# A nanobody against a bacterial pterin dehydratase

A tryptophan on a loop is the one aromatic residue in an otherwise largely polar site, most of which lies along helices. The target is a putative pterin-4-alpha-carbinolamine dehydratase from bacteria, and the binder is a 124-residue nanobody. The structures and every shift in binding come from computation, not experiment.

Target sequence: MKPSTKLSPSEITERLKTLPGWRLEDGAIVREYQTDGWPTTLMLVNAIGFLAEAADHHPDLAVSWGKVGVKLWTHSAGGLTASDVELAQLIEQTALWRPQPGKSALRGTTKKFVG

Starting nanobody: QVKLEESGGGLVQAGGSLRLSCAASERSLVIAEMAWFRQAPGAEREFVAVIQMFNGNTYYADSVKGRFTISRDNAKVTVYLQMNNLKREDTAVYFCAVNFVNTLGDEEEEYVYWGQGTQVTVSS

Numbering runs sequentially along each chain, not by an antibody scheme. At the start, CDR1 lies across the target's helices, CDR2 meets the target's loop residues Trp97 and Lys103, and CDR3 spans both regions. Each trial is made from, and compared with, the best design so far, called the working design.

## Around the target's Gln89, Gln93 and Lys103

The first trial is A32H, in CDR1, and predicted affinity decreases. Ala32 rests against the target's Gln93, whereas the histidine variant cannot be placed reliably on the target. A ring may be too bulky where a methyl group fits, so alanine stays.

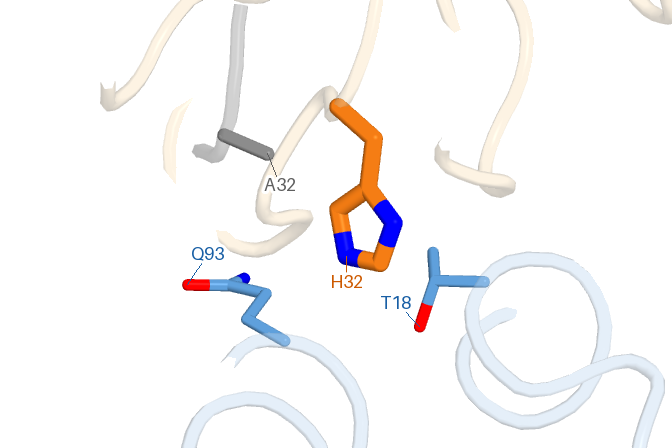
A32H beside the target's Thr18 and Gln93, with the old side chain gray, the new one orange and target residues blue. Here and below, any dashes link polar atoms that lie close in one sampled model; the discussion ignores those that don't recur across predictions.

Combining L29P, F54L, N55Y and L104N gives a poorer predicted binder. In the working design, Leu29 lies against the target's Thr18 and Gln89, Phe54 against Trp97 and Leu104 against Lys103, while Asn55 grazes Trp97. The variant has no dependable pose, and with all three CDRs altered, no single edit can be blamed.

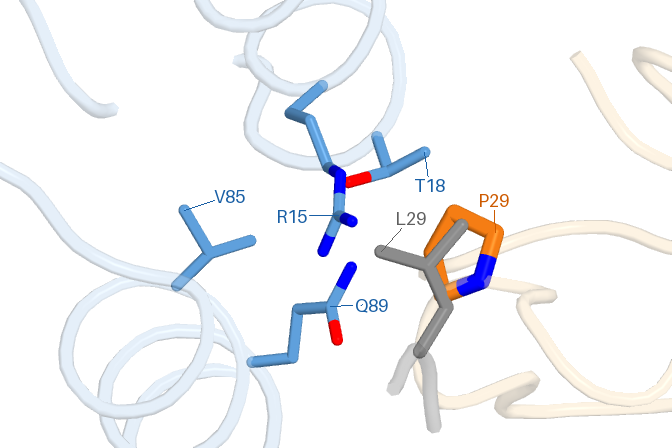
L29P with the target's Arg15, Thr18, Val85 and Gln89.

With Y59D and Y113N, predicted binding is weaker. Tyr59 in CDR2 leans on the target's Lys103, and Tyr113 in CDR3 both covers and hydrogen-bonds to Glu14. The new contacts are uncertain. Aspartate might in principle pair with the lysine, but both replacements give up reach and aromatic surface.

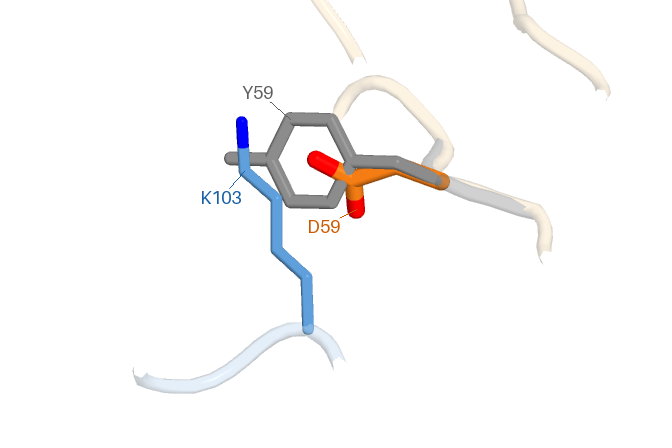
Y59D, laid onto the earlier design's pose, beside the target's Lys103.

Predicted affinity also decreases with N55S and F100H. Asn55 is peripheral, but Phe100 in CDR3 sits on the target's Thr18 and hydrogen-bonds through its backbone to Gln93. No convincing complex emerges; the smaller, more polar ring is the likelier cause, though the trial does not isolate it.

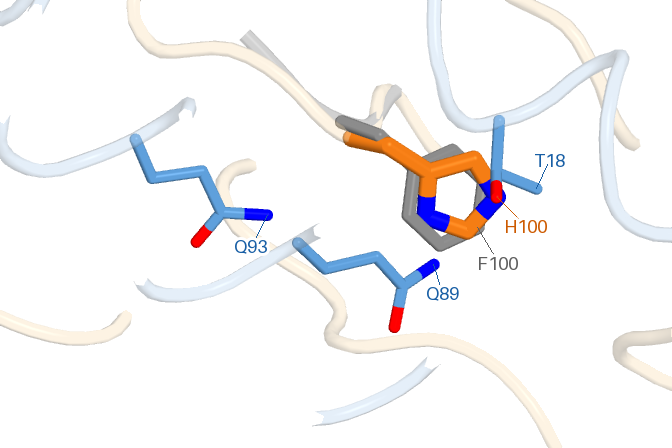
F100H, laid onto the earlier design's pose, with the target's Thr18, Gln89 and Gln93.

## CDR1 near the target's Arg15, and the CDR3 loop

S28T together with T103H makes predicted binding stronger. Thr28 keeps the hydrogen bond that serine makes to the target's Arg15 and adds packing against Ala82, plausibly through its extra methyl group. The binder's His103, like the threonine before it, only skims the target near Gln100 and Lys103. The contacts point toward position 28, but the credit is shared, and both edits enter the working design.

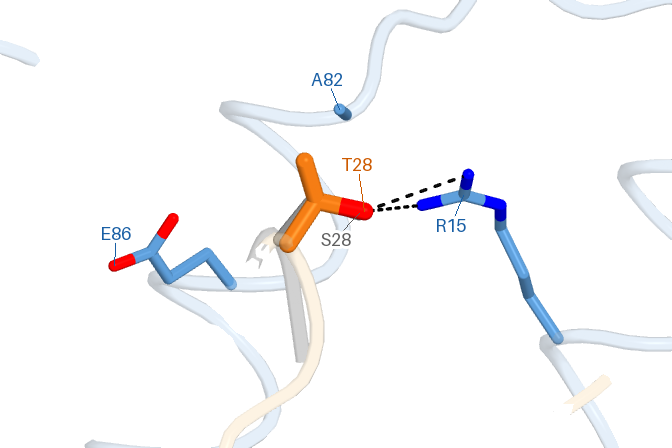
S28T with the target's Arg15, Ala82 and Glu86.

The set M53L, F100Y, V101R and H103T yields a much poorer predicted binder. Of the four original residues, only Phe100 is firmly engaged, at the target's Thr18 and Gln93. A tyrosine hydroxyl could be hard to accommodate there, although without a reliable pose that remains a guess.

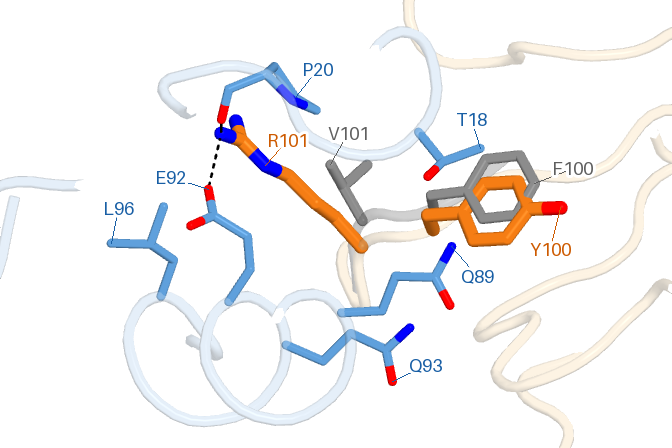
F100Y and V101R with target residues including Thr18, Pro20 and Gln93.

After E26V and Y113K, predicted affinity decreases sharply. Glu26 in CDR1 only brushes the target's Arg15, while Tyr113 is well seated on Glu14. The variant's placement is unresolved. Lysine offers the glutamate an opposite charge, but an exposed salt bridge may be poor compensation for a ring that also packs.

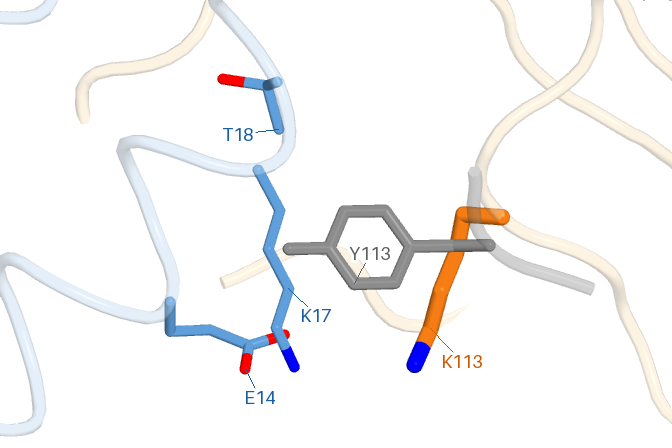
Y113K with the target's Glu14, Lys17 and Thr18.

Next, T28D joins F100Y, V101R and H103T, and predicted binding is weaker. Aspartate could attract the target's Arg15, but it lacks threonine's methyl group for Ala82 and brings negative charge near Glu86. There is no trustworthy pose to test this, and the three CDR3 edits could account for the loss themselves.

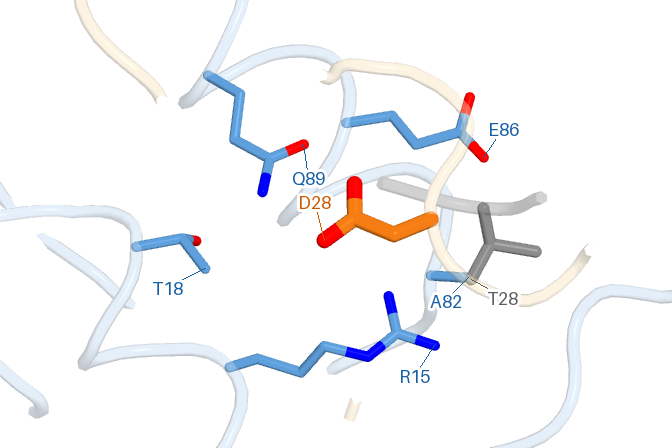
T28D with target residues including Arg15, Ala82 and Glu86.

N102Y alone makes predicted binding far weaker. Asn102 in CDR3 hydrogen-bonds to the backbone of the target's Gln93 and nestles against Trp97, bridging helix and loop. Tyrosine, whose contacts cannot be assigned, is probably too long to do the job of this compact amide.

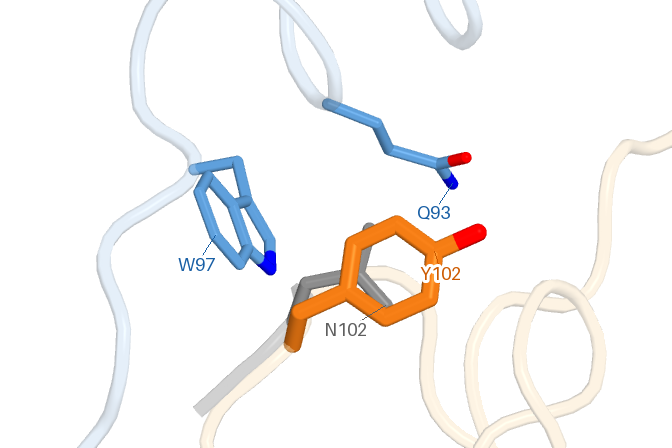
N102Y with the target's Gln93 and Trp97.

M53L, N99G, H103T and L104G together bring a large decrease in predicted affinity. The first three positions have little or no target contact, but Leu104 meets the target's Lys103 through packing and a backbone hydrogen bond. The variant finds no clear pose. Glycine at 104 removes a packing side chain and may also loosen the loop.

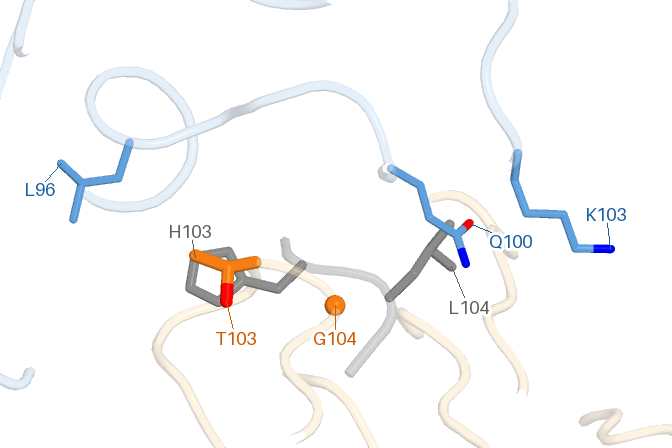
L104G and H103T with the target's Leu96, Gln100 and Lys103.

Pairing T28S with L29A produces a far poorer predicted binder. In the working design, Thr28 engages the target's Arg15 and Ala82, and Leu29 rests on Gln89. The new arrangement is uncertain, but trimming both side chains probably leaves CDR1 too little surface against the helices.

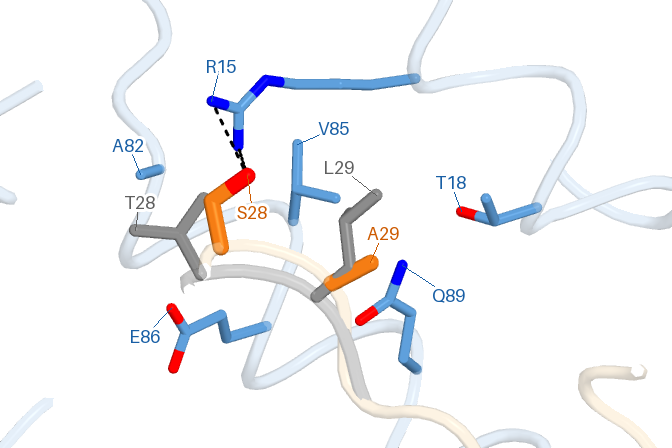
T28S and L29A with target residues including Arg15, Ala82 and Gln89.

Predicted binding is also much weaker with T28V and A32T. Valine has threonine's shape but no hydroxyl to offer the target's Arg15, and threonine at 32 adds a branch where alanine meets Gln93. Either could matter, and no dependable structure separates them.

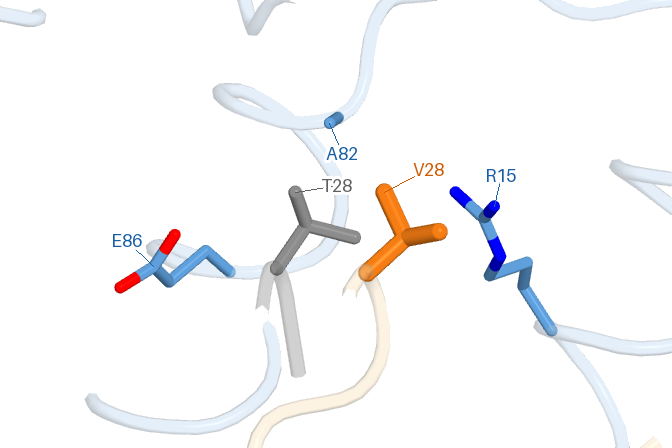
T28V with the target's Arg15, Ala82 and Glu86.

## The target helix from Glu14 to Thr18

With L29Y, N99G, V101R and V112L, predicted affinity increases greatly. Where Leu29 lies on the target's Gln89, Tyr29 lies against Arg15 and Thr18, and an aromatic ring is a natural partner for arginine. Val112 scarcely reaches the target's Lys17, whereas the longer Leu112 presses on both Lys17 and Thr18.

Position 99 still has no lasting contact, and Arg101, like valine, just grazes the target's Pro20. Fuller coverage of this helix is a reasonable explanation, though no edit is isolated. All four are carried forward, including N99G and V101R, which earlier appear in losing combinations.

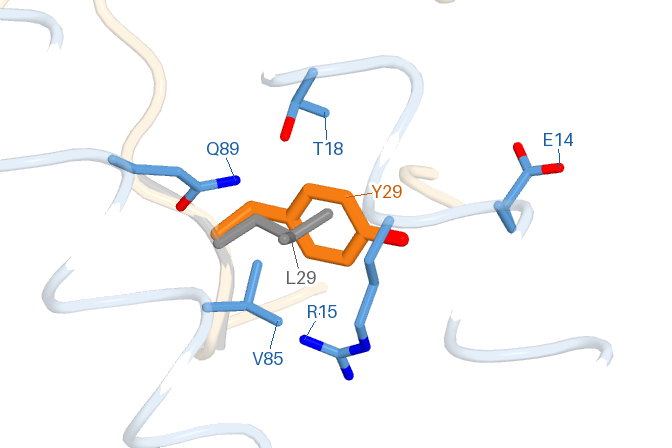
L29Y with target residues including Arg15, Thr18 and Gln89.

The reversions Y29L and H103T make predicted binding far weaker. Leu29 still reaches the target's Arg15 and Thr18 and even adds Gln89, while either residue at binder position 103 only skims the target's loop. The contacts do not explain the loss, but at least one of Tyr29 and His103 evidently matters, and both stay.

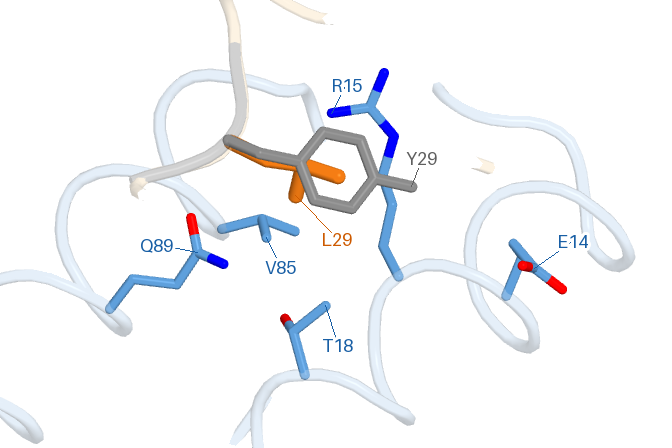
Y29L with target residues including Arg15, Thr18 and Gln89.

## The contacts around the target's Gln93 and Glu14

A32D with Y113R gives a much poorer predicted binder. Ala32's small contact with the target's Gln93 and Tyr113's hold on Glu14 both pass to charged residues, and the variant cannot be positioned with confidence. Confining a carboxylate at position 32 may be costly, and arginine may be no better than lysine at replacing the ring.

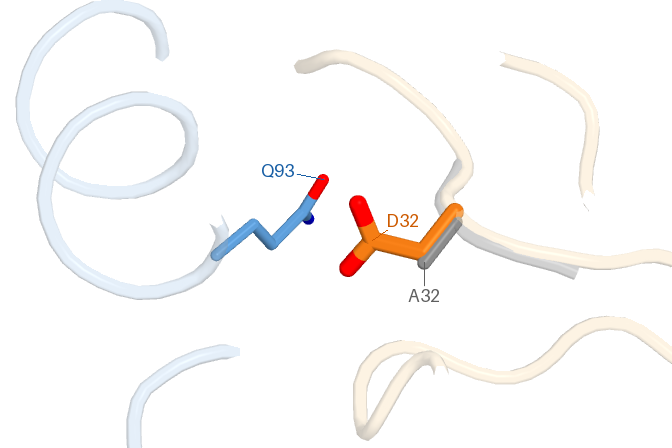
A32D, laid onto the earlier design's pose, beside the target's Gln93.

The single edit E33Q, in CDR1, increases predicted affinity. Neither glutamate nor glutamine holds a steady contact with the target, and the gains appear in CDR3. Asn102 recovers the hydrogen bond to the target's Gln93 backbone seen at the start and packs against that residue, while His103 gains a hydrogen bond to the target's Gln100. Removing the charge may help CDR3 settle. Gln33 joins the working design.

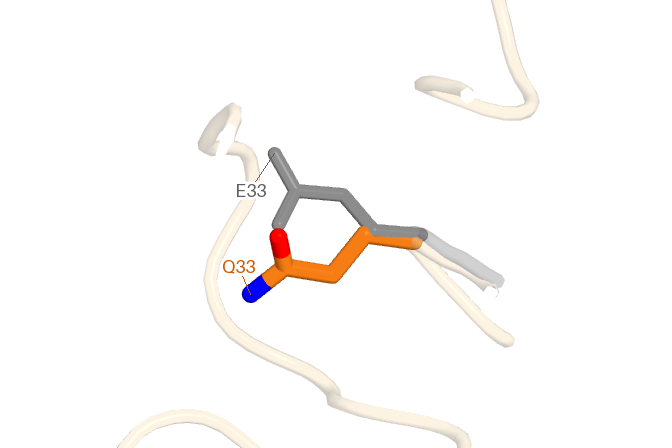
E33Q, with no target residue close enough to be drawn.

Y113Q on its own leaves predicted binding much weaker. Tyrosine's packing and hydrogen bond with the target's Glu14 dwindle to a glancing touch. Glutamine can donate hydrogen bonds too, so the ring's reach and flat surface seem to be what count, consistent with the trials carrying asparagine, lysine or arginine here.

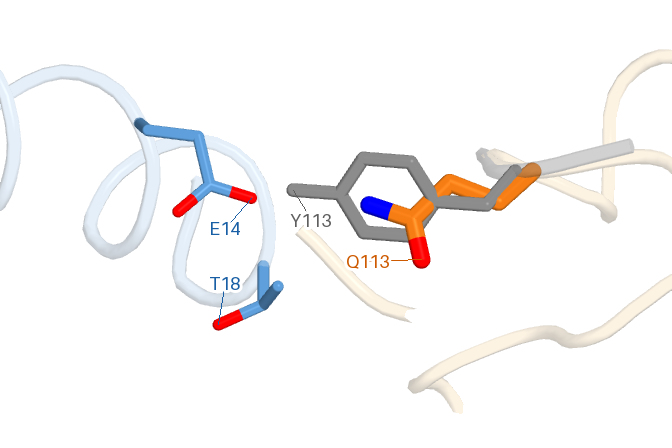
Y113Q with the target's Glu14 and Thr18.

## Packing beside the target's Thr18

With F100L, predicted affinity decreases steeply. Phe100 links the target's Thr18 and Gln93, and the leucine variant has no reliable pose. Hydrophobicity alone appears insufficient. The histidine and tyrosine variants also fit a preference for a plain phenyl ring, although they carry other edits.

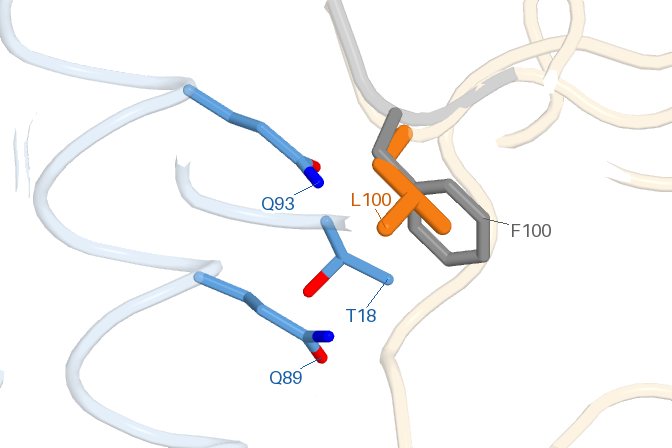
F100L, laid onto the earlier design's pose, with the target's Thr18, Gln89 and Gln93.

T28S, Y29L, E110D and L112V together make a far poorer predicted binder. Ser28 loses the hydrogen bond to the target's Arg15 and the packing against Ala82, Leu29 only brushes the helices, and Val112 keeps just a faint contact with Lys17. Position 110 has no steady contact either way. Three smaller side chains seem to loosen the fit together.

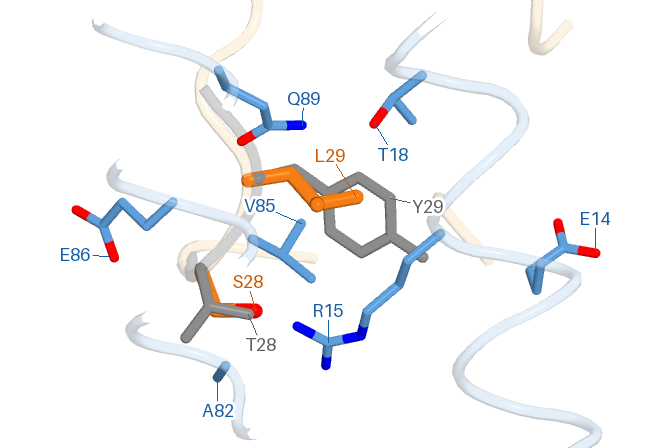
T28S and Y29L with target residues including Arg15, Thr18, Ala82 and Gln89.

## The whole interface

The best design carries S28T, L29Y, E33Q, N99G, V101R, T103H and V112L. It is a far better predicted binder than the start, and its interface is modelled with confidence.

Final nanobody: QVKLEESGGGLVQAGGSLRLSCAASERTYVIAQMAWFRQAPGAEREFVAVIQMFNGNTYYADSVKGRFTISRDNAKVTVYLQMNNLKREDTAVYFCAVGFRNHLGDEEEEYLYWGQGTQVTVSS

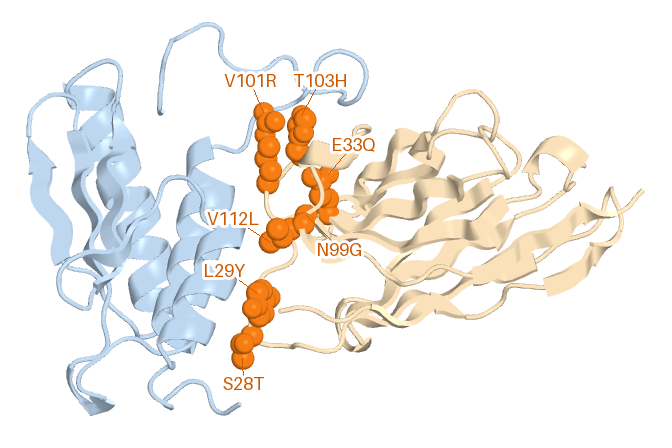
The final complex, with the target pale blue, the binder pale orange and side chains that differ from the start as orange spheres.

The predictions favor a binder that covers the target's Glu14 to Thr18 helix with large side chains: Tyr113 on Glu14, Tyr29 on Arg15 and Thr18, Phe100 on Thr18, and Leu112 on Lys17 and Thr18. Compact residues suit the other helix. Thr28 touches the target's Ala82 while bonding to Arg15, Ala32 fits against Gln93, and Asn102 bridges Gln93 and Trp97. Val30, never edited, adds backbone hydrogen bonds to Gln89 and Gln93.

Along the target's loop, the modelled binder sets Phe54 on Trp97, His103 on Gln100, and Tyr59 and Leu104 on Lys103, which also forms a salt bridge with the binder's Asp106. Behind the interface, neutral glutamine is favored over glutamate at position 33.

Single edits give the firmest case for keeping Phe100, Asn102 and Tyr113. Combined edits argue more tentatively against enlarging Ala32, shrinking the side chains at 28, 29, 104 and 112, or trading a well-packed tyrosine for a complementary charge.